The target was a glycolipid transfer protein domain-containing protein.

Target sequence: MAAIIAPDKTWFGTLQKHFSDVPVDADQGIPTEDFLAAAASTTTLFDLLGSVAFTPVKNDMNGNVKKIRDRYNASPSNSGTLQSLCKNELASKSHTATEGLLWLIRGLDFTAQALRHDLTSNAGLLGTEPKPKAELADSFRSAYKGTLAPHHGFMVKPIFSAAMSATPYRKDFYSKLAGSQVSSEKLTSEVERWVSALEERIAILKTFLASKEAKW

Starting nanobody, numbered sequentially along the chain: DVQLVESGGGLVQPGGSLRLSCAASGFTLEDLDVGWFRQAPGKEREFIGAILPRFGEKFYAVSEKGRFTISRDNSKNTLYLQMNSLRPEDTAVYYCAAEGRGETPGRFLSYWGQGTLVTVSS

The predicted pose of the binder on its target:
Amino acid sequence: MAAIIAPDKTWFGTLQKHFSDVPVDADQGIPTEDFLAAAASTTTLFDLLGSVAFTPVKNDMNGNVKKIRDRYNASPSNSGTLQSLCKNELASKSHTATEGLLWLIRGLDFTAQALRHDLTSNAGLLGTEPKPKAELADSFRSAYKGTLAPHHGFMVKPIFSAAMSATPYRKDFYSKLAGSQVSSEKLTSEVERWVSALEERIAILKTFLASKEAKW
Amino acid sequence: DVQLVESGGGLVQPGGSLRLSCAASGFTLEDLDVGWFRQAPGKEREFIGAILPRFGEKFYAVSEKGRFTISRDNSKNTLYLQMNSLRPEDTAVYYCAAEGRGETPGRFLSYWGQGTLVTVSS
Repeated sequence: MAAIIAPDKTWFGTLQKHFSDVPVDADQGIPTEDFLAAAASTTTLFDLLGSVAFTPVKNDMNGNVKKIRDRYNASPSNSGTLQSLCKNELASKSHTATEGLLWLIRGLDFTAQALRHDLTSNAGLLGTEPKPKAELADSFRSAYKGTLAPHHGFMVKPIFSAAMSATPYRKDFYSKLAGSQVSSEKLTSEVERWVSALEERIAILKTFLASKEAKW
Repeated sequence: DVQLVESGGGLVQPGGSLRLSCAASGFTLEDLDVGWFRQAPGKEREFIGAILPRFGEKFYAVSEKGRFTISRDNSKNTLYLQMNSLRPEDTAVYYCAAEGRGETPGRFLSYWGQGTLVTVSS
């Protein structure tokens, strides 16, 4: 899998769907199929971290994508946006996919906040910097406290703690994100662009999930 | 009414093996997050591994280096810990634990056994 990135491409160029290509409708609707394709692509990021310790994150995200996709396939005419999918499901007194979306957004928010923390803490440094101001483990730990930790019990927290301790060095992670011909500046701008697009969609969906329309 | 009871602890020589059992009553283990922890004298409680139904997999602390295996027999409502290649530093009280949803939203219910002592010494 790691040998698929061409010399002039980044991991972001291998994605079936980039978050910036997930439309946002005028009423803030998020198209289901576009979002799921982008979200499913995100799990391959954890493959680049090269640690089996991130397997629980991948499995949780993939499982939640599947729950939403199964609802979409069962009722496609009422599921064109994630919001309409959830409203339709809740009206039928089921919440499997709506709960799946809640956990998917929490996992994506964790990912976005980790990378945002990295970009902010190491602003002005190249991905090749051997002594960054913050290593990725610090960024993931910070993100965990702000996203997943309040929702995890005592059985799950140690597993995520282990994953964050097994996070590779920042320079090693960045070296896996891009082919040899990609400048560090271009790579950093691609990370920024992807994180920004993800943050925008997460903010919309967090607002929806906090509303009365998404309660069960 | 809910109870977890560990058994199978004892004295074992270095390099030996031991299988711990944790029988649950008053609830069904299959639907809960379940796992094993240990506490050596003077140390904090340490995570060993867990079975998490939501994730569908078994997860282990890296420090175990493949020596320990968690399994569950749903027909007996019992969780197991198989420990191989035991070392003196594995000496600890071993606890079975389960975590479920409480009646209060956002609250977790934790269930712990009383523990079973494992001593690894010649």

All structures and outcomes described here were predicted by computation, and none was measured experimentally.

## Variant 1

E99→L replaced a CDR3 glutamate that lay against target G153, F154 and M155 and hydrogen-bonded to the backbone of the latter two. The variant ranked far worse than the starting design, which remained the incumbent. No reliable binding pose emerged, probably because a leucine side chain cannot form those hydrogen bonds.

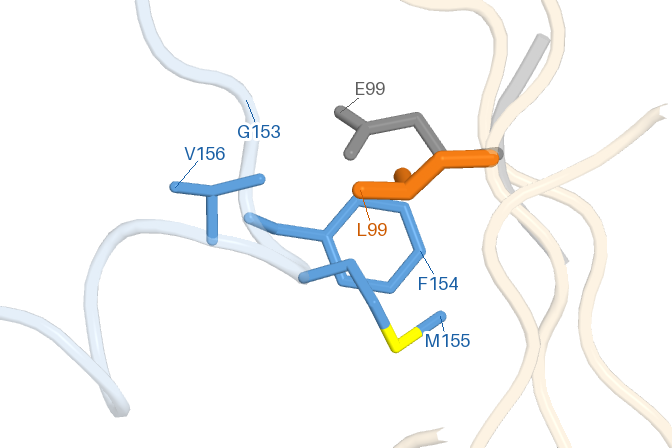
E99→L overlaid on the earlier pose, with the old side chain gray, the new one orange and target G153, F154, M155 and V156 blue. Throughout, dashed lines are the polar contacts of just the one model drawn; only those that persist from model to model count as bonds in the text.

## Variant 2

L52→M + F55→H altered CDR2, where the leucine touched target M155, V156 and I159, and the phenylalanine touched target P56, D60, V156 and F160. Predicted affinity was essentially unchanged, and the incumbent stayed. The methionine met target P56, the histidine only grazed target N59, and binder R54 lost its salt bridge to target D60. New contacts from binder A50, E57 and F59 to target I159, T55 and A163, respectively, may have compensated.

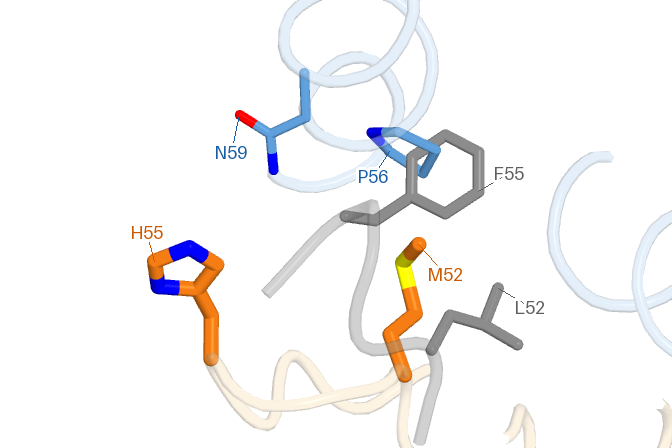
L52→M + F55→H near target P56 and N59, with the earlier binder overlaid on the new pose.

## Variant 3

G35→A + F55→M changed a CDR1 glycine that brushed target M155 and the ring resting on target P56, D60, V156 and F160. The pair scored far below the incumbent. The binder could not be placed with confidence, leaving no contacts to show which substitution was responsible.

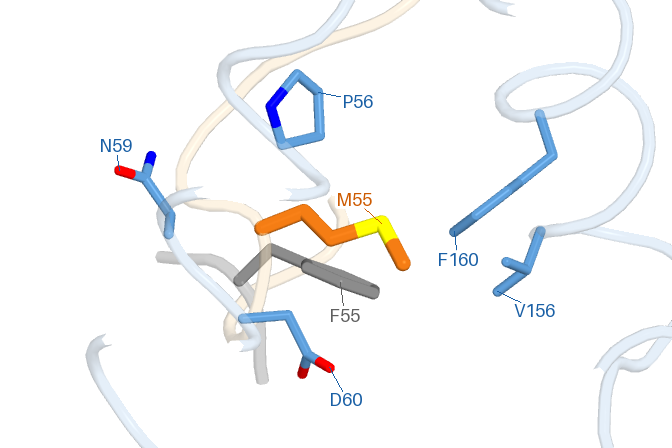
F55→M with target P56, N59, D60, V156 and F160.

## Variant 4

S110→E introduced a charge at a CDR3 serine that contacted target F154. The variant ranked level with the incumbent and was not retained. Glutamate preserved the contact, while binder E99 lost its hydrogen bond to the target M155 backbone, suggesting that this particular bond was dispensable.

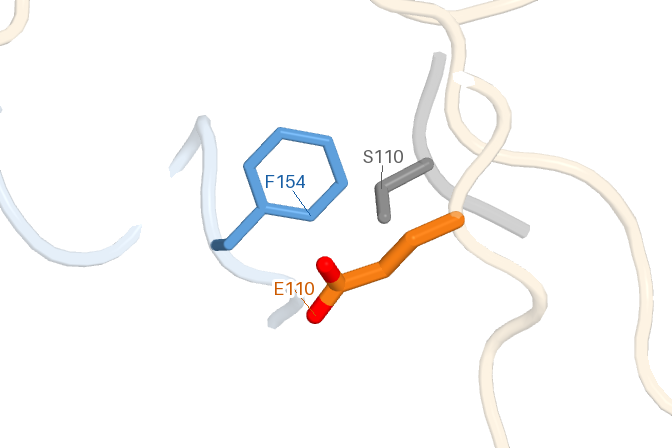
S110→E beside target F154.

## Variant 5

L52→W + F55→Y enlarged two binder residues that together covered target P56, D60, M155, V156, I159 and F160. The modelled interface deteriorated. Tryptophan kept target V156 and I159 but lost M155; tyrosine kept target D60 and F160 and hydrogen-bonded to H152, but lost P56 and V156. The new polar bond may have been a poor exchange for hydrophobic packing.

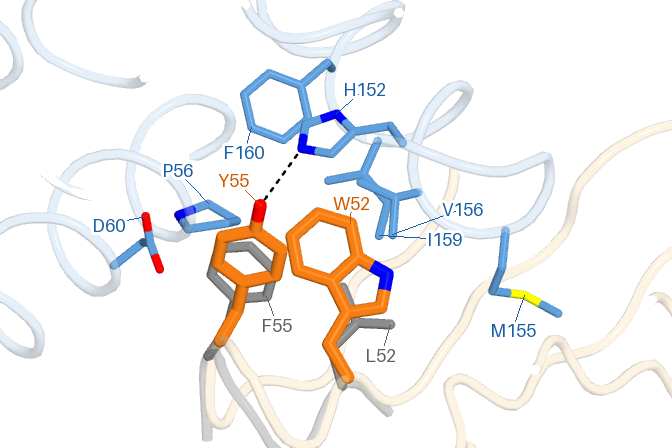
L52→W + F55→Y among target P56, D60, H152, M155, V156, I159 and F160.

## Variant 6

F55→M alone put a flexible side chain in place of the ring touching target P56, D60, V156 and F160. It scored about the same as the incumbent, which was kept. Methionine held the nonpolar contacts and hydrogen-bonded through its backbone to target N59, although binder L52 left target M155 and the binder R54 salt bridge opened. A ring thus seemed unnecessary here, implicating G35→A, alone or in combination, in variant 3, perhaps through crowding.

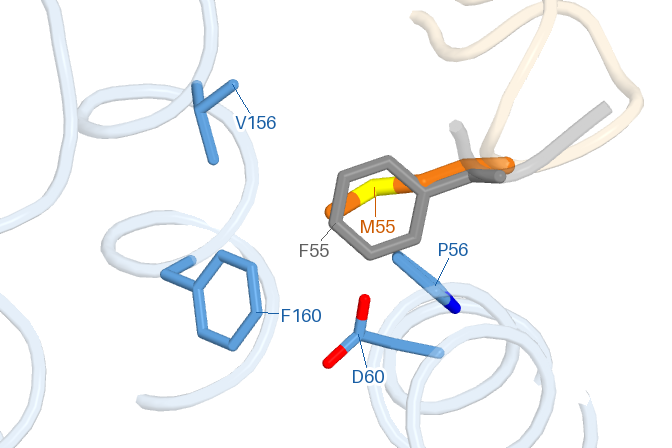
F55→M against target P56, D60, V156 and F160.

## Variant 7

D33→I removed a CDR1 charge that sat against target M155. Predicted affinity held steady, and the substitution was not carried forward. Isoleucine touched the same methionine, and binder A50 and F59 gained target I159 and A53, respectively. These gains may have balanced the loss of the binder R54 salt bridge and of packing by binder F47 on target I159 and binder L52 on target M155.

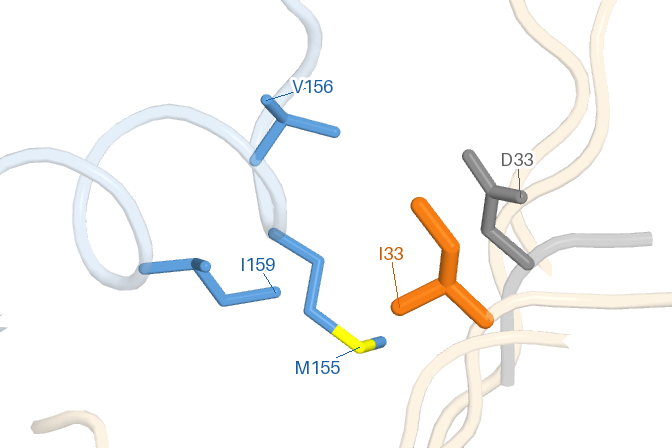
D33→I near target M155, V156 and I159.

## Variant 8

F59→Y + S110→F modified a CDR2 ring lying on target P56 and I159 and the serine next to target F154. This combination ranked worse. Both new residues kept those partners, binder R54 gained packing on target D60, and the binder F55 backbone bonded to target N59. Only the contact between binder D33 and target M155 disappeared, so the contacts did not readily explain the decline.

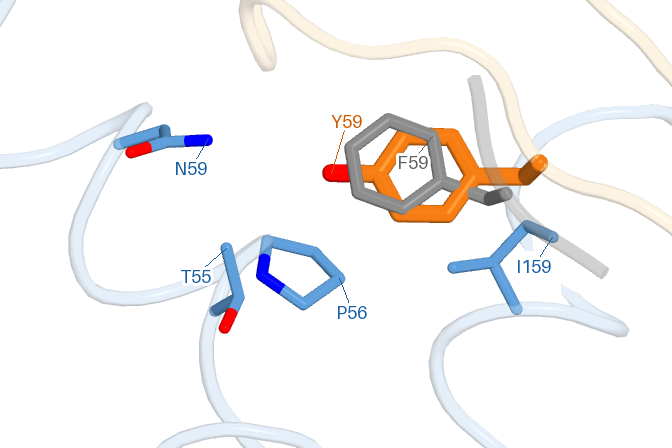
F59→Y with target T55, P56, N59 and I159.

## Variant 9

A50→G + S110→T involved a CDR2 alanine touching target M155 and the serine touching target F154. Predicted affinity fell. Threonine maintained its contact, but glycine made no lasting one, and binder D33 and F47 lost target M155 and I159, respectively. Removing the alanine methyl group may have loosened this hydrophobic cluster, although its effect was not isolated.

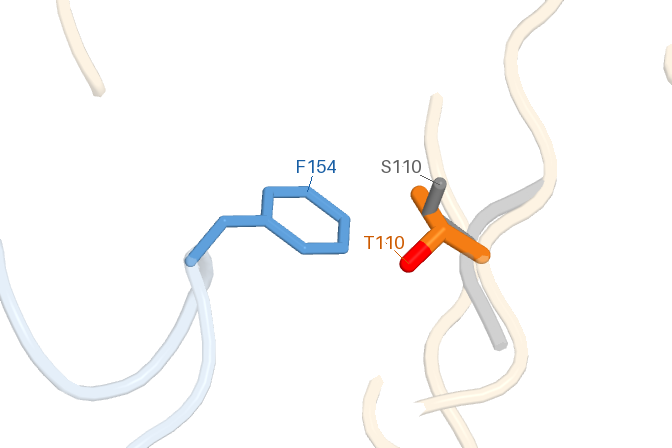
S110→T beside target F154.

## Variant 10

E99→V placed a short, branched side chain where glutamate had contacted target G153, F154 and M155 and bonded to their stretch of backbone. The result scored far below the incumbent. As with leucine, no dependable pose was found, consistent with the target backbone needing a polar partner.

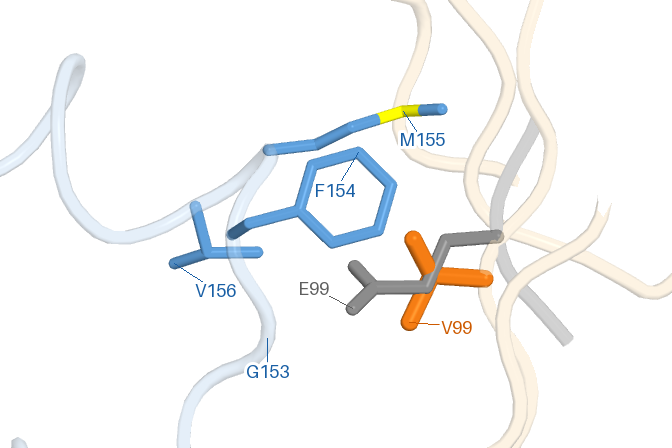
E99→V with target G153, F154, M155 and V156.

## Variant 11

E99→N exchanged the same glutamate, bonded to the backbone of target F154 and M155, for a shorter, neutral amide. The variant ranked worse, though less severely than the nonpolar replacements. Asparagine still touched both residues but lost the hydrogen bonds and target G153, while binder D33 lost target M155. Polarity apparently did not suffice without glutamate's reach or charge.

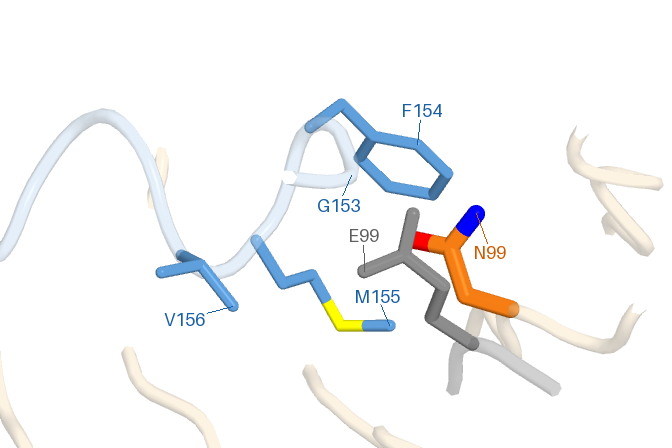
E99→N with target G153, F154, M155 and V156.

## Variant 12

E57→G removed a CDR2 side chain that hydrogen-bonded to target N59. Predicted affinity rose, and this variant became the incumbent. Glycine made no persistent target contact, so the contacts did not explain the gain. Greater backbone freedom, or removal of a negative charge in the vicinity of target D60, might have contributed.

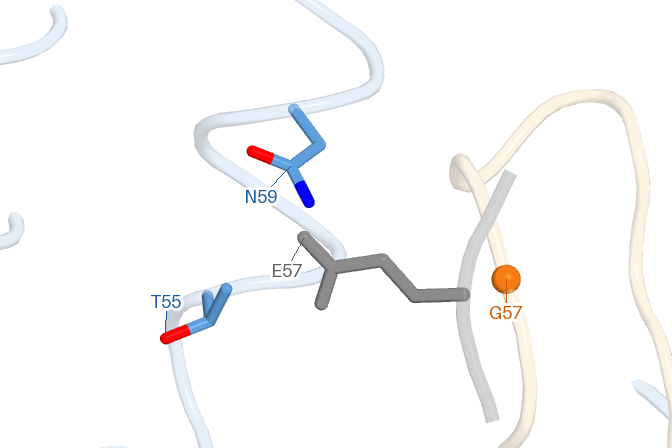
E57→G near target T55 and N59.

## Variant 13

F55→S + F59→W, added to E57→G, shrank the residue covering target P56, D60, V156 and F160 and enlarged the one on target P56 and I159. The modelled interface deteriorated sharply. Serine only skimmed target P56, N59 and D60, whereas tryptophan kept its partners and added target T55, and binder E99 picked up packing on target M155. Lost hydrophobic bulk at binder position 55 was a plausible cause, but the tryptophan could not be ruled out.

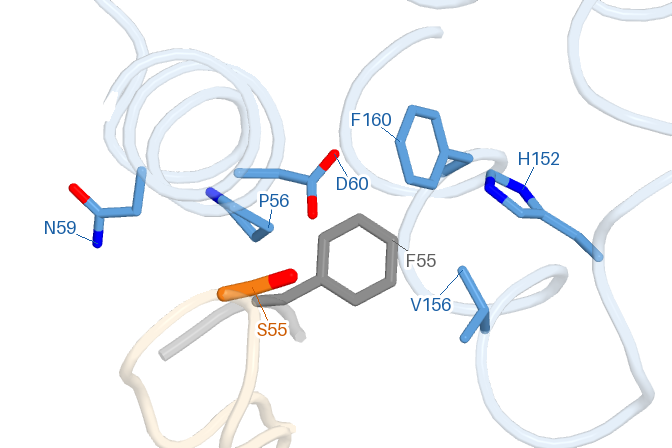
F55→S among target P56, N59, D60, H152, V156 and F160.

## Variant 14

F55→W + A98→I enlarged both the ring on target P56, D60, V156 and F160 and a CDR3 alanine in marginal contact with target F154 and M155. The pair scored below the incumbent. Tryptophan traded target P56 for H152, isoleucine remained peripheral, and binder D33 lost target M155. Extra bulk at either position may have disturbed the fit.

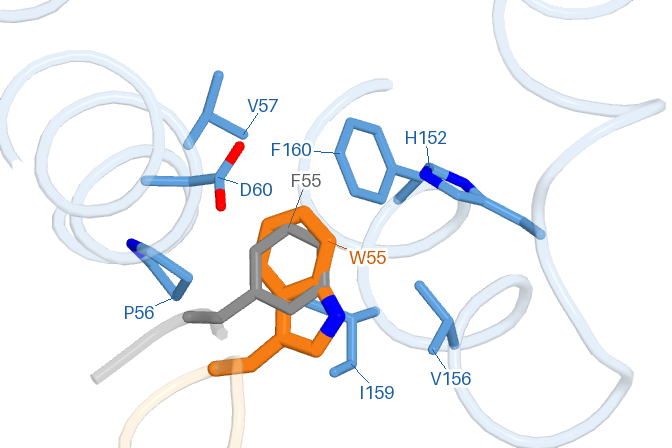
F55→W among target P56, D60, H152, V156 and F160.

## Variant 15

L52→I moved the branch point of a side chain that contacted target M155, V156 and I159. The variant ranked better and became the incumbent, now carrying L52→I + E57→G. Isoleucine kept target M155 and I159 but not V156, and binder E99 gained packing on target M155. Its shape may have settled better on this nonpolar helix, though the contacts gave little indication why.

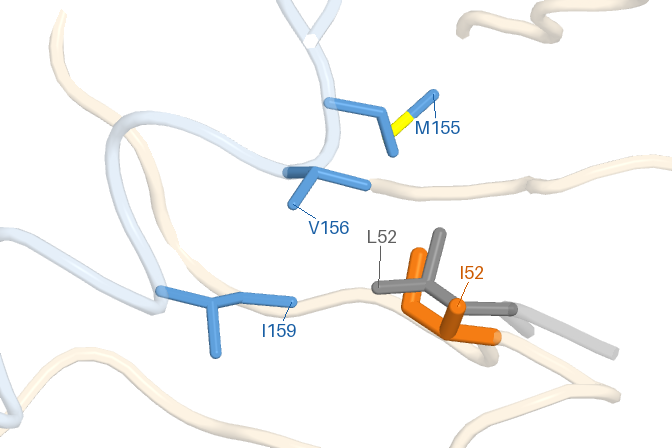
L52→I against target M155, V156 and I159.

## Variant 16

F55→L + G56→N changed adjacent CDR2 residues. In the incumbent, the phenylalanine touched target P56, D60, V156 and F160 and bonded through its backbone to target N59, which the glycine scarcely reached. The modelled interface improved, and both substitutions were carried forward.

Both new residues hydrogen-bonded through their backbones to target N59, and leucine lay against target D60. Binder I52 shifted from target M155 to V156, and target M155 also lost its contact with binder D33 and its hydrogen bond to binder E99. Firmer anchoring of the loop on target N59 may have outweighed the lost packing, but neither substitution could be credited separately.

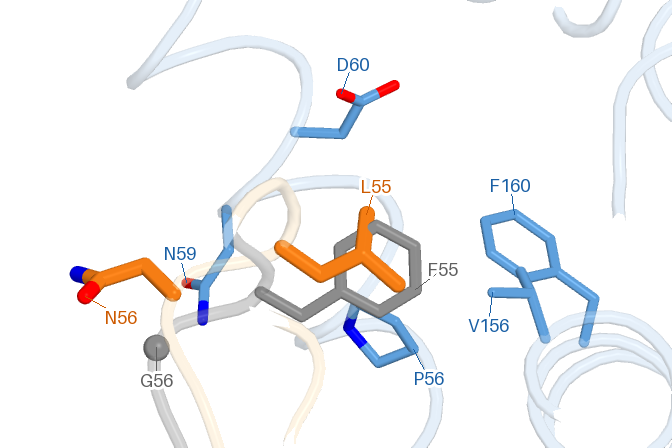
F55→L + G56→N with target P56, N59, D60, V156 and F160.

## Variant 17

R54→I + L55→H replaced the arginine that formed a salt bridge with target D60 and leaned on target W103, along with the leucine engaging target N59 and D60. Predicted affinity fell steeply, and the incumbent stood.

Isoleucine touched the target's E99 and W103. Histidine hydrogen-bonded to target D60 and H152 and also contacted W103 and F160. Binder N56 switched its hydrogen bonding from target N59 to D60, and binder I52 regained target M155. Losing both the charge pair and the backbone bonds to target N59 may have outweighed these additions; the salt bridge alone was an unlikely explanation, having vanished without cost in variants 2, 6 and 7.

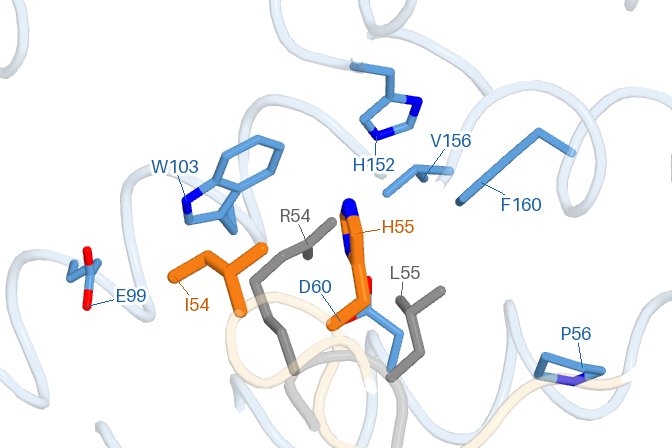
R54→I + L55→H among target P56, D60, E99, W103, H152, V156 and F160.

## Final design and target preferences

The best design was variant 16, carrying L52→I + F55→L + G56→N + E57→G, all in CDR2. It ranked far better than the starting nanobody, and its interface was predicted with confidence.

Final sequence: DVQLVESGGGLVQPGGSLRLSCAASGFTLEDLDVGWFRQAPGKEREFIGAIIPRLNGKFYAVSEKGRFTISRDNSKNTLYLQMNSLRPEDTAVYYCAAEGRGETPGRFLSYWGQGTLVTVSS

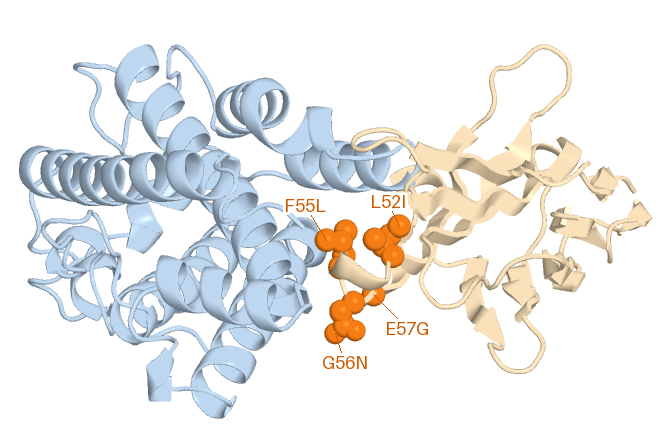
The final complex, with the target pale blue, the binder pale orange and side chains that differ from the start as orange spheres.

The predictions favored a largely hydrophobic surface around target F154 and the adjoining helix. Binder F37, A97, S110 and W112 surrounded target F154, and binder F108 covered target H152 and G153. Binder F37 and A50 met target M155, while binder F47, I52 and F59 together covered target V156, P158, I159 and P56. Several of these binder positions were never varied, so their roles rested on the modelled structure alone.

The clearest predicted preference was for glutamate at binder position 99, where it reached the target F154 backbone. In CDR2, the predictions favored isoleucine at 52, glycine at 57, and the L55 and N56 pair with their backbones bonded to target N59, while binder R54 remained against target D60 and W103.

The predictions disfavored nonpolar or shorter replacements for binder E99 and, by inference, alanine at binder position 35. Combinations containing tryptophan at binder position 52, serine or a larger aromatic at 55, a larger aromatic at 59, glycine at 50 or isoleucine at 54 also ranked worse, although none of these substitutions was tested alone.